The nanobody covers a mostly helical surface of its target, the C-terminal domain of a bacterial BetI-type transcriptional repressor. That surface is rich in phenylalanine and other greasy side chains, with a few polar and charged groups among them. Structures and binding outcomes alike were computed here, never measured, so whether any candidate really binds is unknown.

Target sequence: MGLLLQPEIWENIRRLLQDFFDRAIIQFEQLFADIGVENPATEARILAALFDGISIHYMVDKENYPIEQIKDTLISKYSRENLLNK

Starting nanobody sequence: QVQLVESGGGPVEAGGSLRLSCAASGRTSDIAFFAWFRQAPGKEREFLSVLFWSGGTTSIADSVKGRFTMSRDPAKITVYLQMNGLKPEDTAVYYCAATKLFLFLLVVLEEVYGDWGQGTQVTVSS

Numbering runs sequentially along each chain, not by an antibody scheme. In the starting model, the binder's CDR2 lay along the target's Phe20, Arg23, Ala24, Gln27 and Phe28, with Phe52 making the broadest contact. Its long CDR3 reached the target's Phe21, Phe51, Asp52, Ser55, Tyr58 and Met59. This design was the first current lead.

### Candidate 1: G55Y and T57F

Both substitutions fell in CDR2. Gly55 made only slight contact with the target's Gln27, while Thr57 packed against Phe20 and Arg23. The candidate scored about level with the current lead, which stayed in place. Tyr55 now lay against the target's Gln27 and Phe28, and Phe57 also reached Ala24 and Gln27. However, binder Ser54 lost both its hydrogen bonds to Gln27, which may have offset the added aromatic contact.

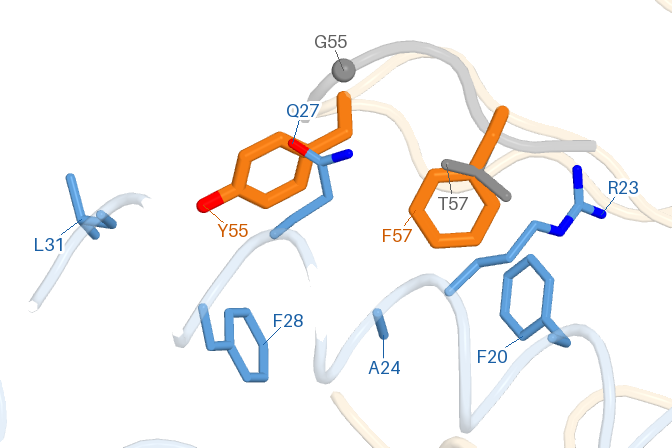
G55Y and T57F near target residues Phe20, Arg23, Ala24, Gln27 and Phe28, with the old side chains gray, the new ones orange and the target blue. Throughout, dashed lines are the polar contacts of just the one model drawn; the text goes by what most predictions agree on, which may be fewer bonds.

### Candidate 2: F52L and F102L

Phe52, in CDR2, packed on the target's Phe20, Ala24, Gln27 and Phe28. Phe102, in CDR3, packed on Phe51, and its backbone hydrogen-bonded to Ser55. With both changed to leucine, the candidate scored below the current lead and was set aside. The new side chains had no reliable placement. Losing two aromatic rings from a greasy surface is a plausible cause, but the pair cannot show which loss mattered more.

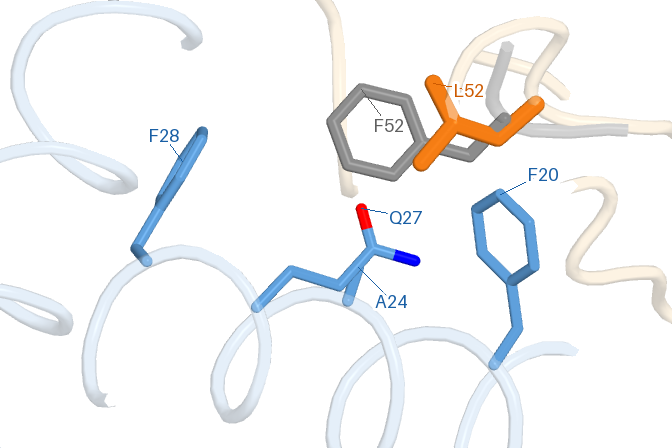
F52L beside target residues Phe20, Ala24, Gln27 and Phe28.

### Candidate 3: T57W

This substitution tested Thr57 alone, again starting from its contacts with the target's Phe20 and Arg23. The candidate was predicted to bind worse than the current lead, so Thr57 stayed. The model did not place Trp57 dependably. Tryptophan may simply be too large here, since the smaller ring of phenylalanine had been tolerated in company with G55Y.

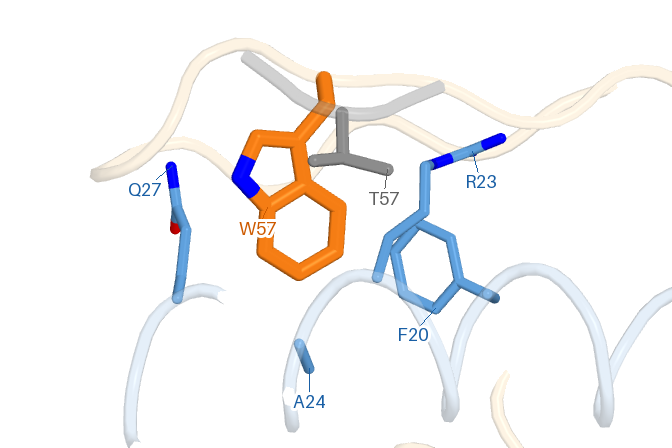
T57W beside target residues Phe20, Arg23, Ala24 and Gln27.

### Candidate 4: F52L and F102G

The same two phenylalanines were changed again, with glycine now at 102. At stake were Phe52's contacts with the target's Phe20, Ala24, Gln27 and Phe28, and Phe102's with Phe51 and Ser55. This candidate too scored below the current lead and was dropped. No trustworthy contacts emerged for either new residue. Glycine has no side chain to offer Phe51, which may have contributed alongside the loss of the ring at 52.

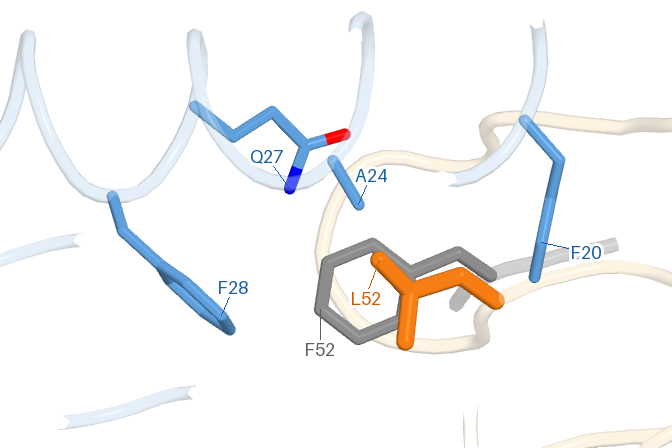
F52L, from the pair with F102G, beside target residues Phe20, Ala24, Gln27 and Phe28.

### Candidate 5: T57V and L105W

Thr57 touched the target's Phe20 and Arg23; Leu105, in CDR3, rested only on Asp52. The candidate was predicted to bind better, and both substitutions were carried into the new current lead. Val57 kept the earlier contacts and added Ala24, while Trp105 packed on the target's Ile13, Leu17, Gln18 and Phe21. The large aromatic side chain probably buried more greasy surface than leucine had, though the two effects were not separated.

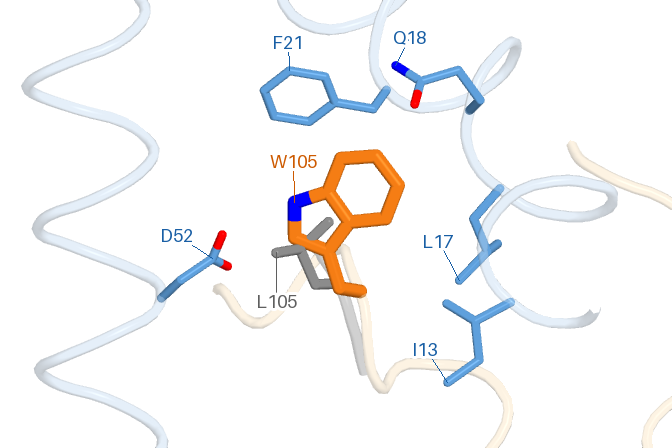
L105W beside target residues Ile13, Leu17, Gln18, Phe21 and Asp52.

### Candidate 6: F104W

Phe104, in CDR3, packed on the target's Phe20, Phe21 and Ala24, and its backbone hydrogen-bonded to Asp52. Changed alone, it gave a candidate that scored above the current lead and replaced it. Trp104 kept all of those contacts and added packing on Phe28 and Asp52. Its larger aromatic surface is the likely reason, and it seems to have outweighed the loss of backbone hydrogen bonds from Ser54 to Gln27 and from Phe102 to Ser55.

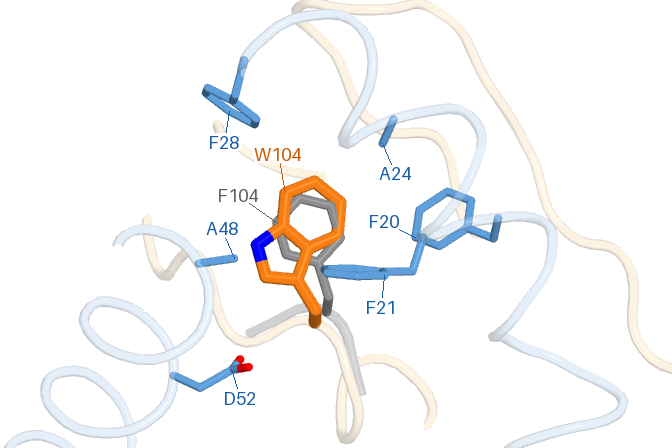
F104W beside target residues Phe20, Phe21, Ala24, Phe28, Ala48 and Asp52.

### Candidate 7: F52I and L101P

Phe52 now packed on the target's Phe20, Ala24 and Phe28. Leu101, in CDR3, packed on Ser55, Tyr58 and Met59. With both substituted, the candidate was predicted to bind far worse, and neither change was kept. The model could not settle the new side chains. Isoleucine lacks the ring and proline stiffens the chain; either could be to blame.

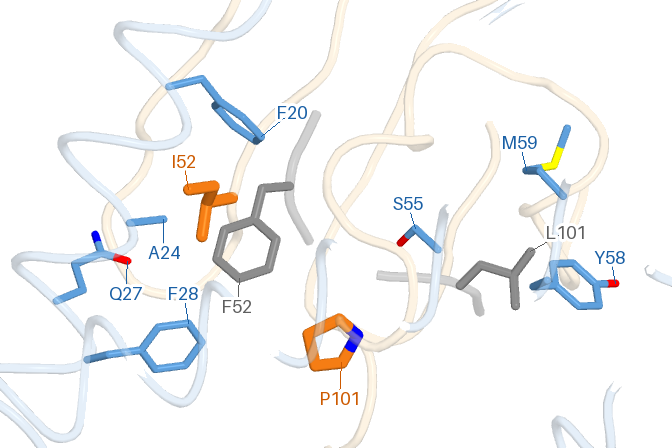
F52I and L101P near target residues Phe20, Ala24, Gln27, Phe28, Ser55, Tyr58 and Met59.

### Candidate 8: L103S and E111V

Leu103 packed on the target's Asp52, Ser55 and Ile56, while Glu111, also in CDR3, only grazed Met59. The candidate scored above the current lead, and both substitutions were carried forward. Ser103 touched the target only lightly, at Asp52, Ser55 and Met59, and Val111 lightly met Met59 and Lys62. Elsewhere, Trp104 gained Ala48 and Leu106 gained Ile56. A small polar residue may suit the neighborhood of Asp52 and Ser55, but the share owed to each substitution is unknown.

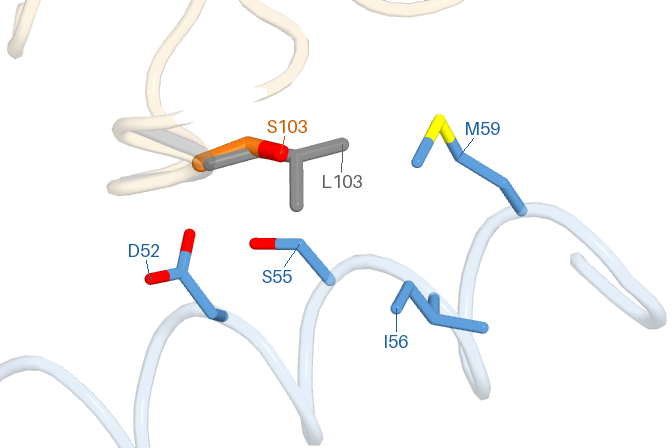
L103S beside target residues Asp52, Ser55, Ile56 and Met59.

### Candidate 9: L101F and S103R

Leu101 packed on the target's Ser55, Tyr58 and Met59; Ser103 made light contact with Asp52, Ser55 and Met59. Together, the substitutions put the candidate far below the current lead, which remained unchanged. Neither new side chain was placed with confidence. Both are bulkier than what they replaced, so crowding is one possible explanation.

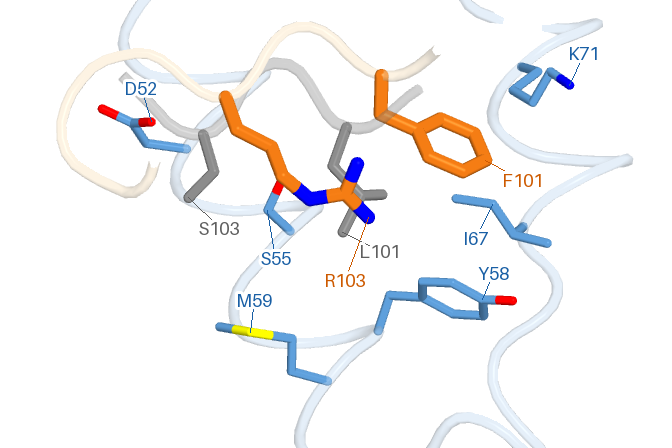
L101F and S103R near target residues Asp52, Ser55, Tyr58, Met59, Ile67 and Lys71.

### Candidate 10: F102L

Here Phe102 was changed on its own. It packed on the target's Phe51. The candidate was predicted to bind far worse, and Phe102 was retained. Leu102 had no dependable pose, so its contacts are unknown. The likeliest loss is the aromatic ring facing Phe51, as leucine is greasy too but has no ring.

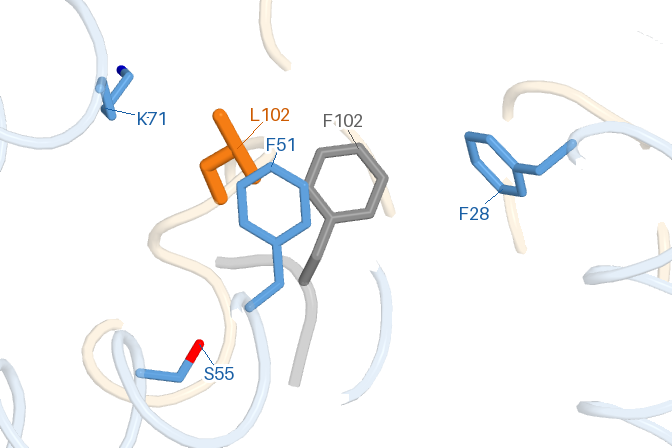
F102L, laid onto the earlier design's pose, near target residues Phe28, Phe51, Ser55 and Lys71.

### Candidate 11: W104K

Trp104 packed on the target's Phe20, Phe21, Ala24, Phe28, Ala48 and Asp52, with a backbone hydrogen bond to Asp52. Lysine in its place left the candidate far below the current lead, and it was rejected. The model gave no firm position for Lys104. A charged chain is a poor match for so many greasy neighbors, and the nearby acidic Asp52 evidently did not make up for that in the prediction.

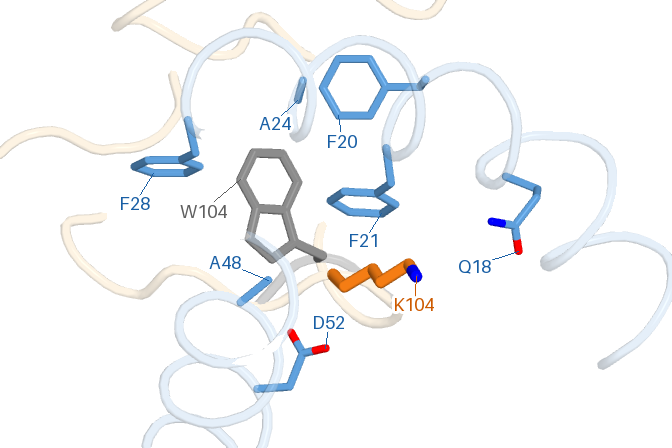
W104K near target residues Gln18, Phe20, Phe21, Ala24, Phe28, Ala48 and Asp52.

### Candidate 12: W104Y

The same tryptophan, with the same broad contacts, was next replaced by another aromatic residue. The candidate was again predicted to bind far worse, and Trp104 stayed. Tyr104 packed only on the target's Phe21 and Ala48, though the backbone hydrogen bond to Asp52 survived. Binder Leu101 also lost its contacts with Ser55 and Met59. Tyrosine's smaller, more polar side chain probably covers this greasy patch less well.

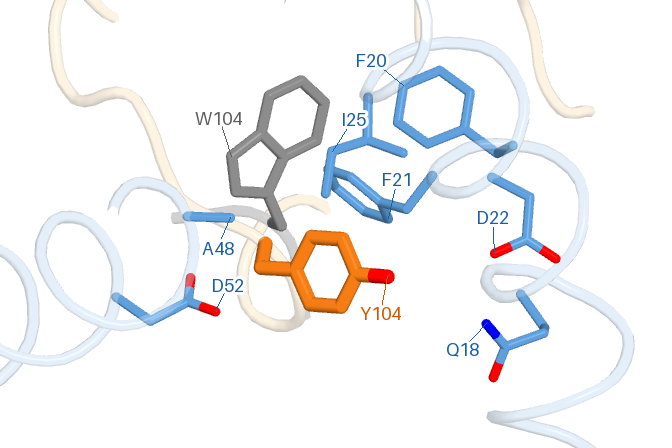
W104Y near target residues Gln18, Phe20, Phe21, Asp22, Ile25, Ala48 and Asp52.

### Candidate 13: F52Y

Phe52 packed on the target's Phe20, Ala24 and Phe28, and this substitution added just a hydroxyl to its ring. Even so, the candidate scored far below the current lead and was not kept. Tyr52 held on to Phe20 alone, and Ser54 lost its side-chain hydrogen bond to Gln27. The added polarity may be unwelcome among these greasy side chains.

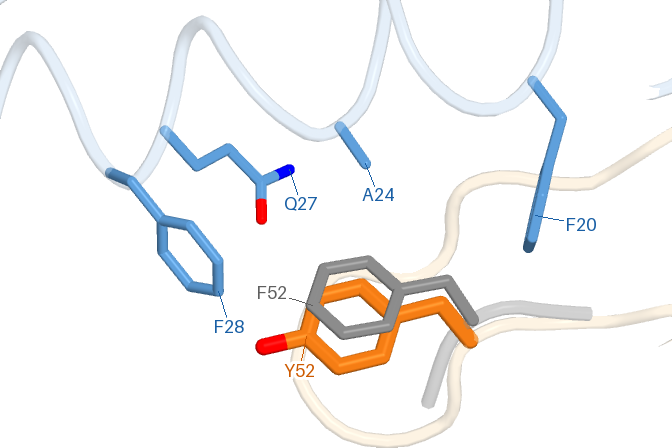
F52Y beside target residues Phe20, Ala24, Gln27 and Phe28.

### Candidate 14: F52R and L101K

Two greasy contacts were changed at once: Phe52 with the target's Phe20, Ala24 and Phe28, and Leu101 with Ser55, Tyr58 and Met59. The prediction was far worse binding, and the current lead stood. Neither charged residue could be placed reliably. Positive charge set against largely greasy surroundings is a reasonable explanation, though the two sites cannot be separated.

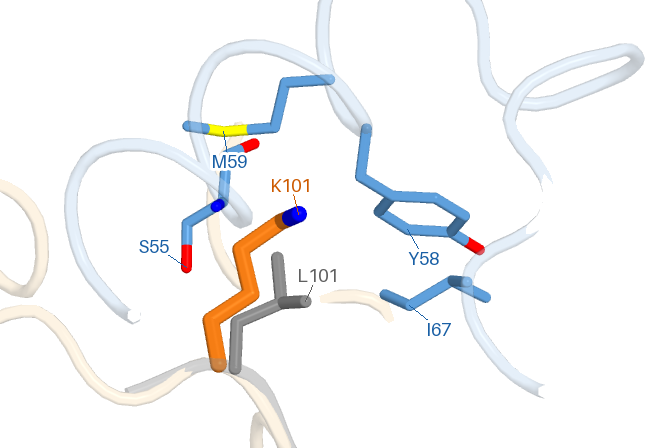
L101K, laid onto the earlier design's pose, near target residues Ser55, Tyr58, Met59 and Ile67.

### Candidate 15: G55D

The backbone of Gly55 hydrogen-bonded to the target's Gln27. Substituted alone, it gave a candidate that scored below the current lead, so glycine remained. Asp55 made a side-chain hydrogen bond to Gln27 instead, but Val57 lost Ala24 and Leu101 lost Met59. Those lost greasy contacts may account for the drop, although the contacts alone do not settle it.

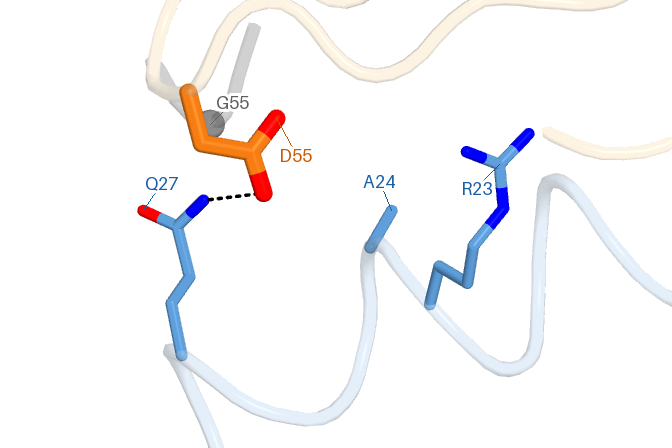
G55D beside target residues Arg23, Ala24 and Gln27.

### Candidate 16: G55D and L101Y

Gly55, with its backbone hydrogen bond to the target's Gln27, was changed again, this time with Leu101, which packed on Ser55, Tyr58 and Met59. The pair was predicted to bind far worse than the current lead and was discarded. No secure pose was found for either residue. Because G55D alone had cost less, L101Y probably added harm, perhaps through its bulk.

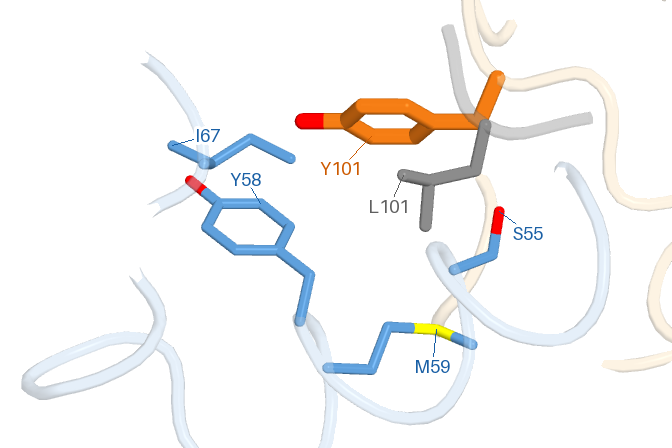
L101Y, from the pair with G55D, near target residues Ser55, Tyr58, Met59 and Ile67.

### Candidate 17: W104F and W105L

Trp104 packed on the target's Phe20, Phe21, Ala24, Phe28, Ala48 and Asp52, and Trp105 on Leu17, Gln18 and Phe21. With both replaced, the candidate fell far below the current lead and was not adopted. Phe104 kept Phe21, Ala24 and Phe28, while Leu105 met only Asp52. The smaller side chains probably buried less greasy surface, but their separate costs are unknown.

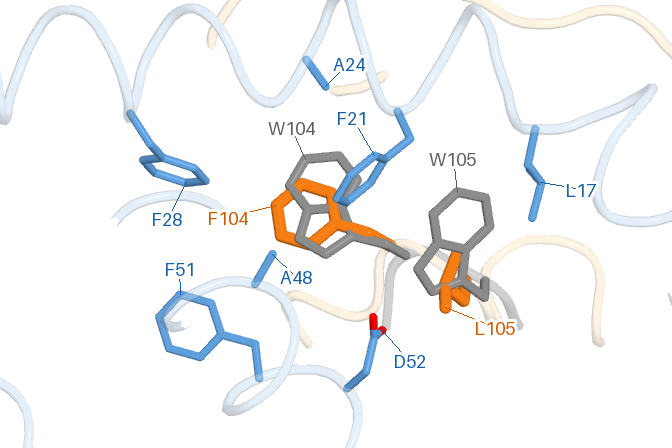
W104F and W105L near target residues Leu17, Phe21, Ala24, Phe28, Ala48, Phe51 and Asp52.

### The final design

The overall best was candidate 8, which carries T57V, L103S, F104W, L105W and E111V. It was predicted to bind far better than the starting design, with moderate confidence in its modelled interface.

Final nanobody sequence: QVQLVESGGGPVEAGGSLRLSCAASGRTSDIAFFAWFRQAPGKEREFLSVLFWSGGVTSIADSVKGRFTMSRDPAKITVYLQMNGLKPEDTAVYYCAATKLFSWWLVVLEVVYGDWGQGTQVTVSS

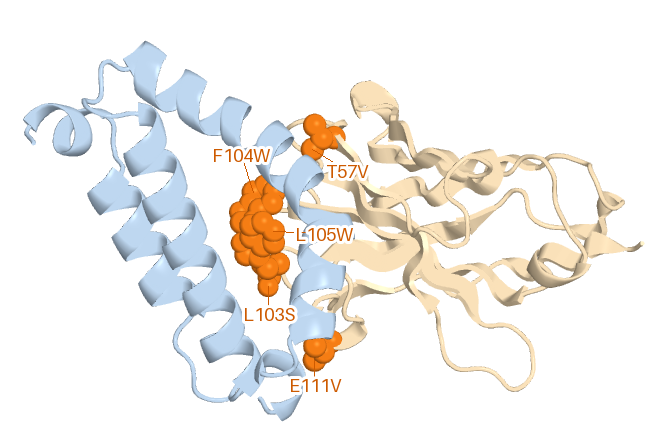
The whole final complex, with the target pale blue, the binder pale orange and the side chains that differ from the start shown as orange spheres.

### What this target wants from a binder

The predictions favor large, greasy aromatic side chains against the target's helical face. The clearest case is position 104: tryptophan improved on phenylalanine, while tyrosine and lysine each cost a great deal. Phenylalanine is favored at 102, where leucine alone did badly, and at 52, where even tyrosine did; other changes at 52 also failed, but always in pairs. Tryptophan at 105 looks useful for reaching Leu17, Gln18 and Phe21, though it was never tested alone.

Leucine is the best choice seen at 101. Phenylalanine, proline, lysine and tyrosine all failed there, each alongside another substitution. Smaller residues seem to suit the edges: valine at 57, where tryptophan alone did worse, and serine at 103, with the caution that both gains came in pairs. Glycine is favored over aspartate at 55, and tyrosine there brought no gain in its one paired trial.

Polar contacts complete the modelled interface: Ser54 and the backbone of Gly55 with the target's Gln27, the backbone of Thr58 with Arg23, and a salt bridge from Asp62 to Arg15. What the predictions advise against is placing charge or extra polarity in the greasy center, or trading its aromatic rings for smaller side chains.